# Fitting a nanobody to the strands of a multi-ubiquitin domain protein

A surface built mostly from β-strands poses a mixed chemical problem: a binder has to cover exposed hydrophobic side chains while accommodating the charges and backbone groups among them. The target here was such a surface on a bacterial multi-ubiquitin domain-containing protein, and the binder was a 118-residue nanobody. All structures were predicted, and each reported effect rests on a computed assessment of the interface, with nothing measured.

Target sequence: MKQHNDDKCKPNQNVKVLLNGDKVKIKSGTYIVSDLKASLGTPSDYELEIVKDGELIPLSDNDEITICGKEVFISHVKCGGSS

Starting nanobody: EVQLVESGGGLVQAGGSLRLSCAASGSTKNRIFTRWYRQAPGKQRELVASITLGYRTDYVDSVKGRFTISRDNAENTLYLQMNSLKPEDTAVYYCWDIDYKDFDLQYWGQGTQVTVSS

Predicted structure:
């Protein structure tokens, strides 16, 4: 995505996303992924992936992501050893 | 619209095995979250197993080590291999899917009866 000029959606709106098949309400806006995990209610030591175009894309804790609603996430315990 | 059809249920003695199938038709190319549930008579429907697009699986504790969920994306089919069956596994088994684009749309199959005799 382009930098801060990604104006696809208005920030600070109540939106819905899926986490592991369950609906979660969160605020729209730009998140550091570690903060996004807290907002989704998934443990900080889980891996978080986003579904884009039928593919799973891992999200690193230090990445930024903009949430606009209807994003689909999968979280799971990490297997084997990177932090 | 998605239609889900379960098959493979039946009567089996304790210790036996069954393989359930759930065929999906319609606009199902983006089956991201798929699950098996079961409902015994007079009880609430309970989650048994789940599998994601990335093939991550999860199981209720009572079936871990005995049941294996899998998916075949080419055949658009979800499976549940059930081994070491016990009478308490007796239930109607349902597959479940959720629409990737419209989270209010959930799809259930008709169910397949599994009966485990002692």
């Amino acid at each position: 995505m382009k930098q801060h000029n990604d104006d696809k959606c208005k920030p600070n709106q109540n939106v819905k996303v899926l986490l592991n098949g369950d609906k979660v309400k969160i605020k729209s806006g730009t998140y550091i992924v570690s903060d996004l995990k807290a907002s989704l209610g998934t443990p900080s030591d889980y891996e978080l992936e986003i579904v884009k175009d039928g593919e799973l894309i891992p999200l690193s804790d230090n990445d930024e992501i903009t949430i606009c609603g209807k994003e689909v996430f999968i979280s799971h315990v990490k297997c084997g050893g990177s932090s | 619209e998605v239609q889900l059809v379960e098959s493979g249920g039946g009567l089996v003695q304790a210790g036996g095995s069954l393989r359930l199938s759930c065929a999906a038709s319609g606009s199902t190319k983006n089956r991201i979250f798929t699950r098996w549930y079961r409902q015994a008579p007079g009880k609430q429907r309970e989650l048994v197993a789940s599998i994601t697009l990335g093939y991550r699986t999860d199981y209720v504790d009572s079936v871990k080590g005995r049941f294996t969920i899998s998916r075949d994306n080419a055949e658009n089919t979800l499976y549940l291999q059930m081994n070491s069956l016990k009478p308490e596994d007796t239930a109607v088994y349902y597959c479940w899917d959720i629409d990737y684009k419209d989270f209010d749309l959930q799809y259930w199959g008709q169910g397949t009866q599994v009966t485990v005799s002692s």

Numbering runs sequentially along each chain and follows no antibody scheme.

In the starting model, the nanobody's CDR1 laid Phe33 across the target's Leu18, Asn20, Gly21, Val72 and Ile74, while Arg35 paired with the target's Asp22. CDR2 reached the target's Leu56, Ile74 and His76. From CDR3, Phe103 covered a patch around the target's Leu18, and Asp104 paired with the target's Lys23. Each step applied its swaps, all in the nanobody, to the best design so far.

## Step 1: Y100M + F103W

Y100M + F103W, both in CDR3, was computed to be favorable. Tyr100 had touched only the target's Val72, whereas the flexible Met100 reached Leu18 as well. Trp103 kept the phenylalanine's contacts with the target's Lys16, Val17, Leu18, Lys23 and Lys70 but gave up Val72. Elsewhere, the binder's Ile32 lost Val72 and its Leu53 lost Leu56.

A broad indole suits a patch made of leucine and the aliphatic stems of lysines, and better coverage of Leu18 may have helped, although neither swap can take the credit alone. Both were carried forward.

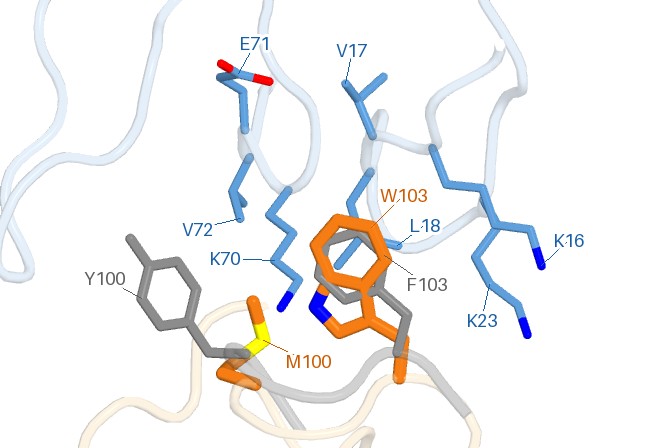
Y100M + F103W near the target's Leu18, Lys23 and Val72, with old side chains gray, new ones orange and target residues blue. In every panel, a dashed line is a polar contact in that particular model; some don't hold up in repeat predictions, and the text doesn't count them.

## Step 2: F33S + W103V + D104E

The computed effect of F33S + W103V + D104E was strongly unfavorable. No reliable binding mode emerged, so here, as in similar cases below, only the old contacts can guide an explanation. Serine and valine are much smaller than the rings that had covered the target's Leu18, and glutamate lengthened the partner of its Lys23. Losing so much hydrophobic surface is a likely cause.

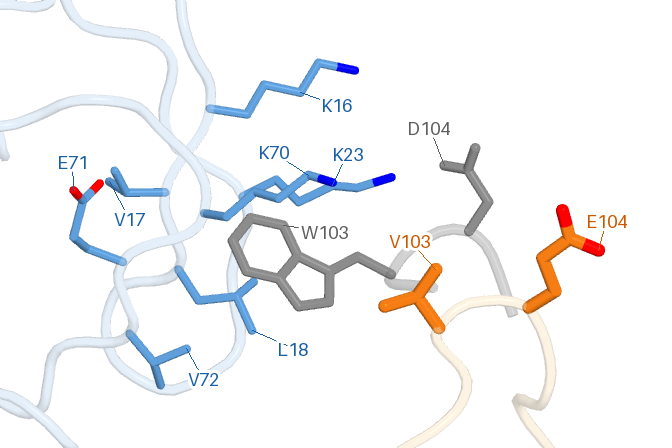
W103V + D104E laid onto the earlier pose, near the target's Leu18, Lys23 and Lys70.

## Step 3: R35Q + R56Q

R35Q + R56Q was also computed to be highly unfavorable, and the nanobody could not be placed with confidence. Arg35 had formed a salt bridge with the target's Asp22 and a hydrogen bond to its Asn20 backbone. Arg56, in CDR2, had lain against the target's His76 and hydrogen-bonded to it. Glutamine can donate hydrogen bonds, but it is shorter and neutral, so it could not have preserved the salt bridge.

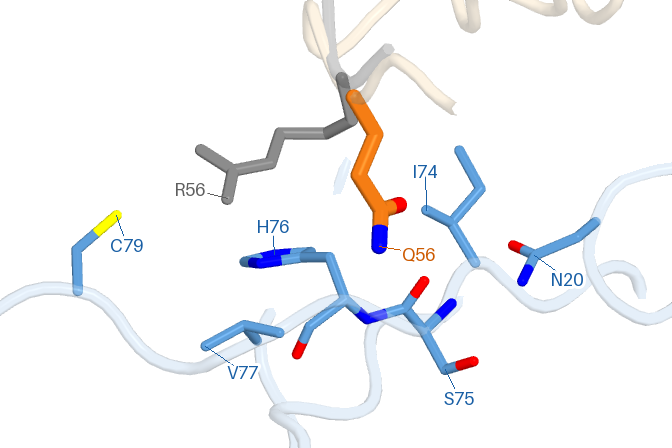
R56Q laid onto the earlier pose, near the target's Ile74 and His76.

## Step 4: L53F + W96E

For L53F + W96E, the calculation was heavily unfavorable. The complex became uncertain even though Leu53 had only grazed the target's Gly54, and Trp96 its Gly21. Such light contacts do not explain the result. A charge replacing tryptophan at the base of CDR3 may have disturbed the nanobody's own packing, or the new ring may have crowded CDR2.

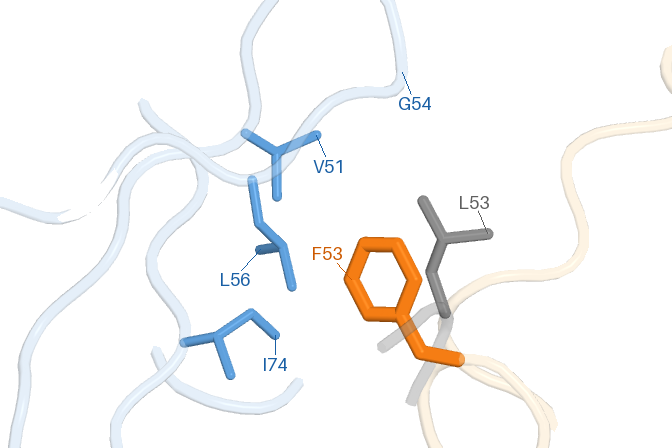
L53F beside the target's Val51, Gly54, Leu56 and Ile74.

## Step 5: F33H + T52M

F33H + T52M came out of the computation as very unfavorable, with no dependable pose. Both original residues had rested on the target's Ile74. Histidine offers a smaller, more polar ring to a largely hydrophobic patch, and methionine needs more room than threonine. Either could have spoiled the fit.

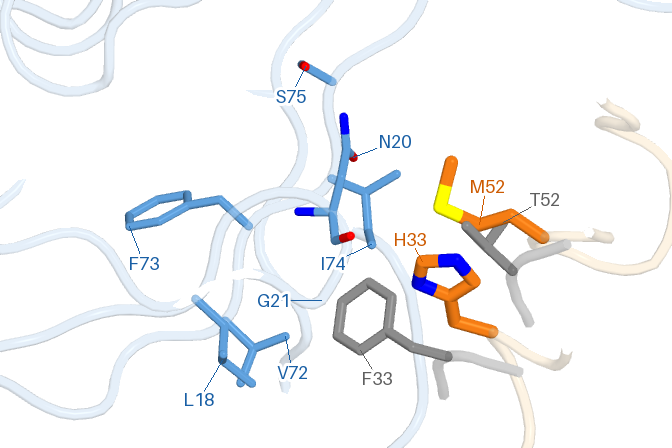
F33H + T52M near the target's Leu18, Val72 and Ile74.

## Step 6: R56S + I98T + D104K

Together, R56S + I98T + D104K were computed to be severely unfavorable, leaving the docking unresolved. Serine shortened the side chain that had reached the target's His76, and threonine put a hydroxyl where Ile98 in CDR3 had met its Leu18. Lys104 placed a positive charge at the position that had paired with the target's Lys23, plausibly turning attraction into repulsion.

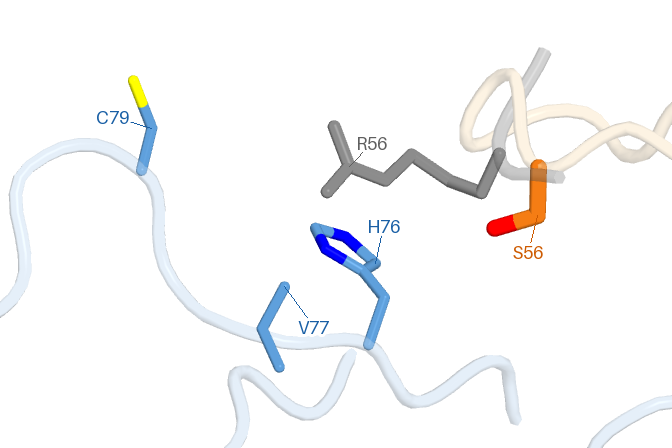
R56S near the target's His76, Val77 and Cys79.

## Step 7: F33Y + R35G + D104E

A large unfavorable change was computed for F33Y + R35G + D104E. Again there was no trustworthy complex. Glycine removed the side chain that had engaged the target's Asn20 and Asp22. The other swaps look conservative, but an added hydroxyl needs space and a partner, and a longer acid can shift a salt bridge out of register.

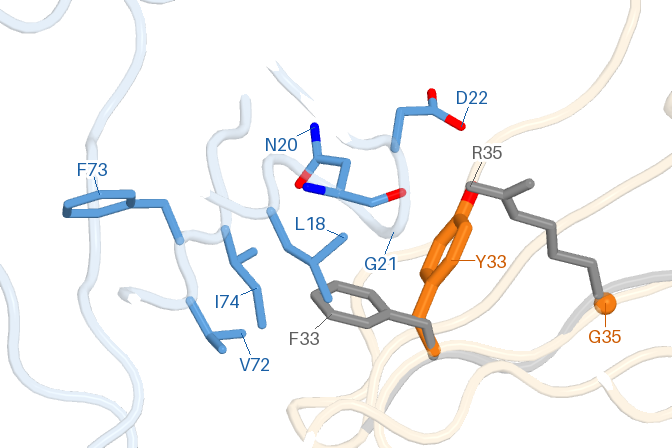
F33Y + R35G laid onto the earlier pose, near the target's Asn20, Gly21 and Asp22.

## Step 8: M100Y + D102N + W103F

M100Y + D102N + W103F was computed to be unfavorable. It restored the starting residues at positions 100 and 103. Tyr100 kept the target's Val72 but lost Leu18, while Phe103 touched the same residues as the tryptophan had. Position 102 made no stable target contact as either aspartate or asparagine. The result is consistent with methionine's reach being useful, though ring size or the lost charge could also have mattered.

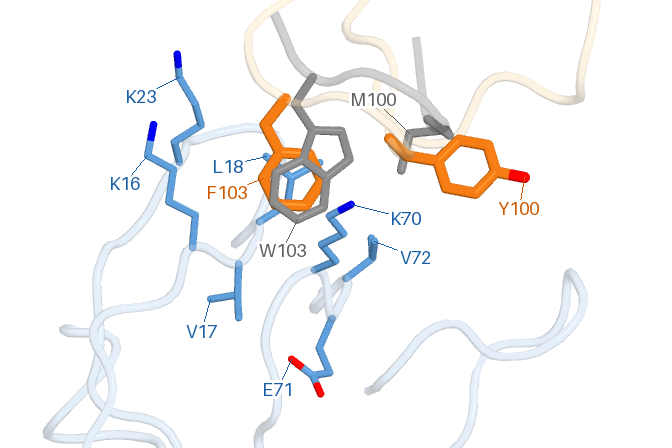
M100Y + W103F near the target's Leu18, Lys70 and Val72.

## Step 9: F33L + L53F

With F33L + L53F, the computed outcome was sharply unfavorable, and the model settled on no convincing arrangement. Leucine kept position 33 hydrophobic but lacked the flat face that had spanned the target's Leu18, Gly21 and Val72. Since L53F had also appeared in step 4, extra bulk near the target's Gly54 was another suspect.

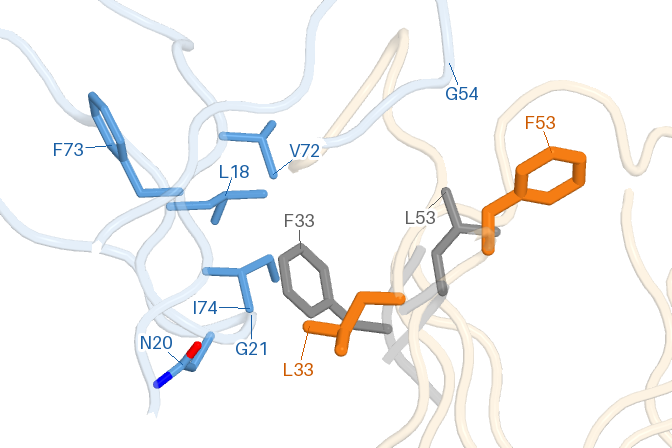
F33L + L53F near the target's Leu18, Gly54, Val72 and Ile74.

## Step 10: F33Y + T52N + I98P

F33Y + T52N + I98P proved deeply unfavorable in the calculation, which gave no credible pose. Tyrosine and asparagine brought extra polar atoms to positions that had contacted the target's Ile74. Proline replaced an isoleucine that had leaned on the target's Leu18, and it may also have distorted the CDR3 backbone.

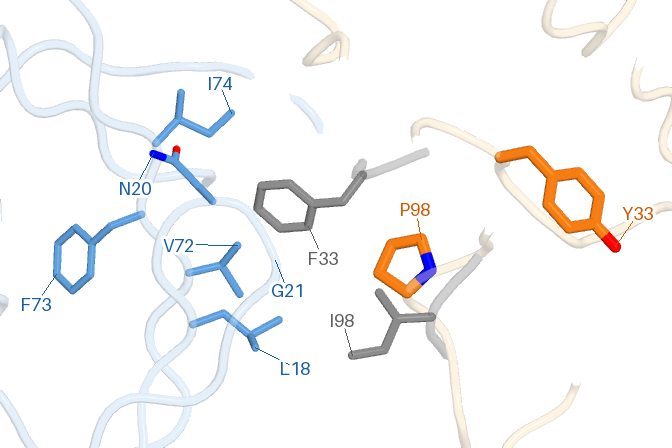
F33Y + I98P laid onto the earlier pose, near the target's Leu18, Val72 and Ile74.

## Step 11: R35H + D104E

The pair R35H + D104E was computed to be markedly unfavorable. The nanobody's placement became doubtful after changes to both residues that had paired with the target's adjacent Asp22 and Lys23. Histidine is short and mostly neutral, making it an unlikely substitute for arginine. Glutamate kept its charge, and its own effect could not be separated.

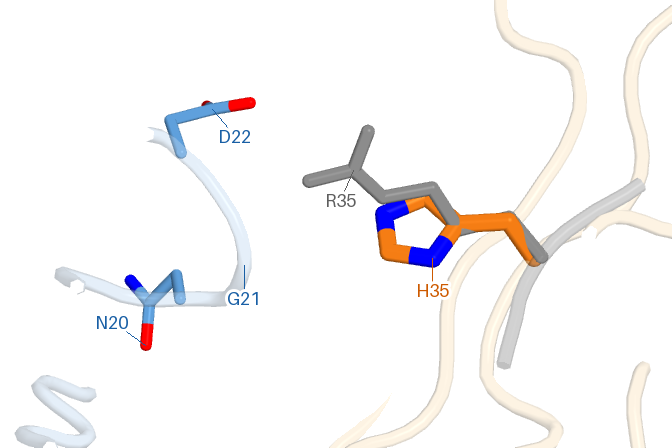
R35H laid onto the earlier pose, beside the target's Asn20, Gly21 and Asp22.

## Step 12: F33L + D104S

Computation put F33L + D104S far on the unfavorable side, without a well-defined complex. The swaps took away the ring over the target's Leu18 and Val72 and the charge facing its Lys23. Packing and electrostatics probably suffered together.

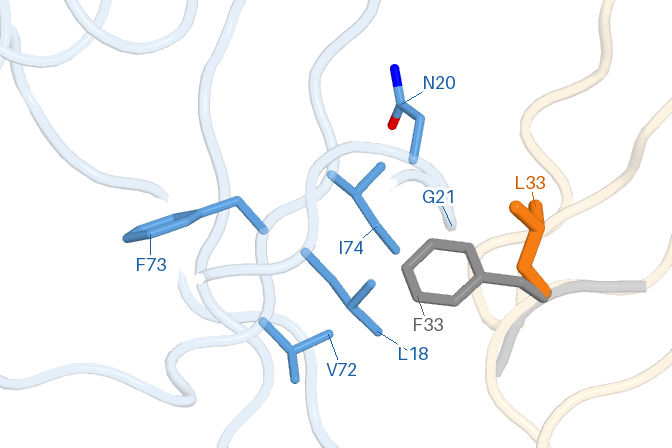
F33L laid onto the earlier pose, near the target's Leu18, Gly21 and Val72.

## Step 13: R35G + D104S

R35G + D104S was likewise computed to be strongly unfavorable, and no binding geometry could be trusted. Neither new residue could form a salt bridge with the target's Asp22 or Lys23. The hydrophobic side chains were all retained, which suggests that they could not fix the orientation by themselves, although glycine may also have loosened the nanobody's backbone.

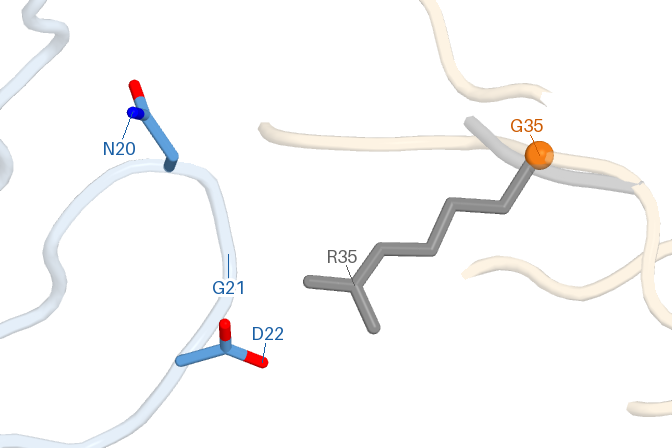
R35G laid onto the earlier pose, beside the target's Asn20, Gly21 and Asp22.

## Step 14: I32V + T52S

A favorable change was computed for I32V + T52S. Each swap removed one carbon without losing a partner: Val32 in CDR1 still met the target's Val51, and Ser52 in CDR2 still met its Ile74. Meanwhile, the binder's Leu53 regained the target's Leu56, and its Arg56 gained contact with Ile74. The trimming may have let CDR2 settle closer to the surface. Both swaps joined the best design so far.

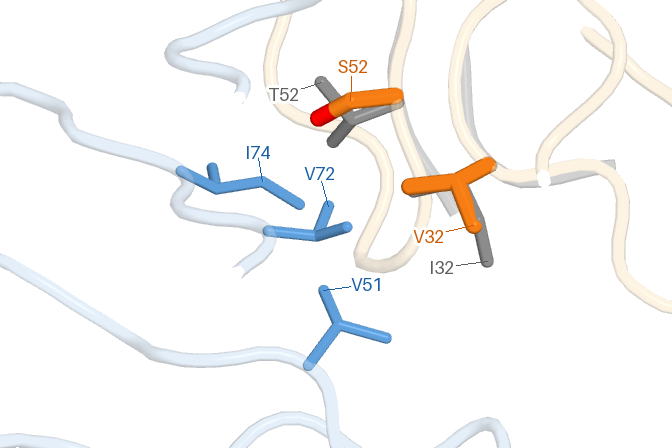
I32V + T52S near the target's Val51, Val72 and Ile74.

## Step 15: V32L + M100Y + W103F

V32L + M100Y + W103F was computed to be very unfavorable. Leu32 only brushed the target's Val51 and Val72, and Tyr100 again failed to reach Leu18. Phe103 kept the tryptophan's partners and added a backbone hydrogen bond to the target's Lys23. Elsewhere, the binder's Arg35 lost a hydrogen bond to the Gly21 backbone, and its Arg56 slipped off Ile74.

The setback exceeded that of step 8, hinting that leucine fitted position 32 less well than the β-branched valine, although the backgrounds differed.

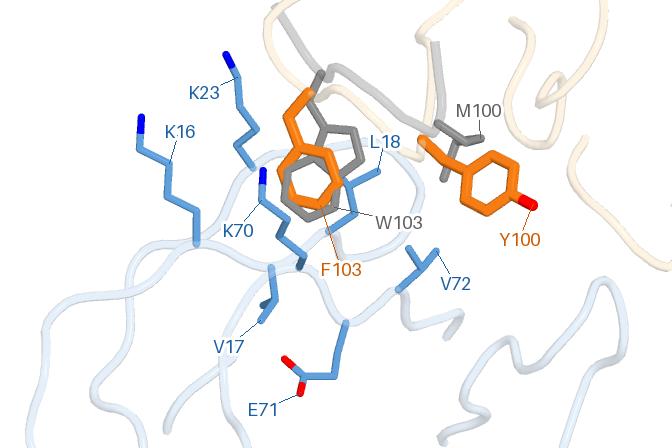
M100Y + W103F near the target's Leu18, Lys23 and Val72.

## Step 16: L53I + M100V

The computed result for L53I + M100V was unfavorable. Ile53 kept the target's Gly54 and Leu56 but lost Val51, while Val100 still touched both Leu18 and Val72. The binder's Arg56 lost its salt bridge to the target's Glu49, its contact with Ile74 and its hydrogen bond to His76. Branching nearer the backbone at position 53 may have shifted CDR2, or valine may have filled methionine's space less completely.

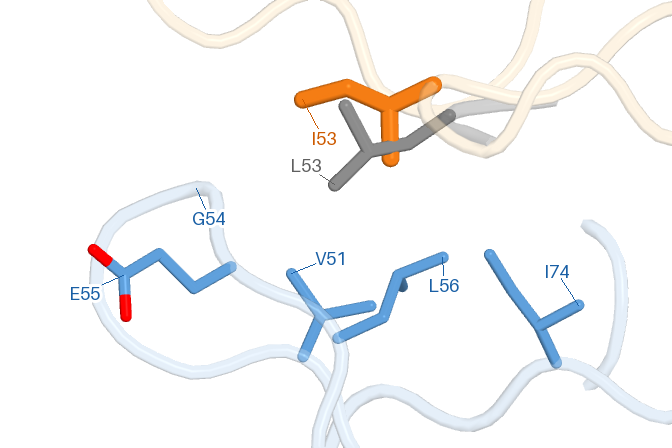
L53I beside the target's Val51, Gly54, Glu55 and Leu56.

## Step 17: T34Q + R56I + K101I

T34Q + R56I + K101I was computed to be favorable. Ile56 stayed against the target's His76 but gave up arginine's hydrogen bond to it, along with the Glu49 salt bridge and the Ile74 contact. In CDR3, Lys101 had made no lasting contact, whereas Ile101 formed a backbone hydrogen bond to the target's Lys70. Position 34 had no steady target partner before or after, and the binder's Arg35 lost its bond to the Gly21 backbone.

The contacts alone do not explain the gain. Removing a positive charge near Lys70 may have helped, and hydrophobic packing on His76 may have been enough at position 56. All three swaps were kept.

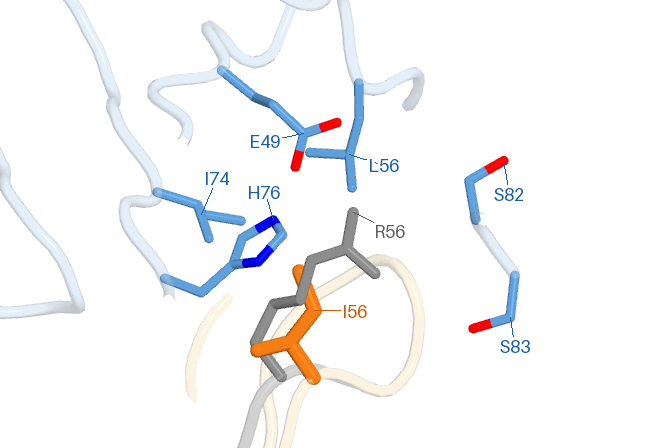
R56I near the target's Glu49, Ile74 and His76.

## The resulting design

The best design overall combined I32V + T34Q + T52S + R56I + Y100M + K101I + F103W. Its predicted interface was confident and was computed to be far more favorable than the starting one.

Final nanobody: EVQLVESGGGLVQAGGSLRLSCAASGSTKNRVFQRWYRQAPGKQRELVASISLGYITDYVDSVKGRFTISRDNAENTLYLQMNSLKPEDTAVYYCWDIDMIDWDLQYWGQGTQVTVSS

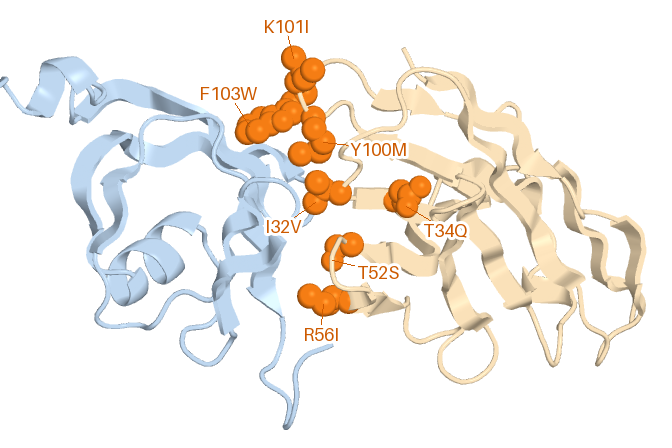
The whole final complex, with the target pale blue, the binder pale orange and side chains that differ from the start as orange spheres.

## What this target wants from a binder

Since swaps always came in groups, preferences at single positions remain inferences. The predictions favor hydrophobic coverage of the target's Leu18, Val72 and Ile74, supplied by the binder's Phe33, Ile98 and a flexible Met100, with a broad Trp103 over Leu18 and the surrounding lysines. Beside that patch, they favor complementary charges: the binder's Arg35 for the target's Asp22 and Asn20 backbone, and its Asp104 for Lys23. Every variant that altered Phe33, Arg35, Ile98 or Asp104 lost a reliable pose, even when the replacement was similar.

Toward the edge, the predictions favor compact residues at binder positions 32 and 52, leucine at 53 against the target's Val51 and Leu56, and a side chain at 56 that can lie on His76, with no charge required. Isoleucine at 101 was compatible with a backbone bond to the target's Lys70. The predictions argue against adding bulk at 52 or 53, shrinking the aromatic side chains, putting a charge at 96, or disturbing the salt bridges to Asp22 and Lys23.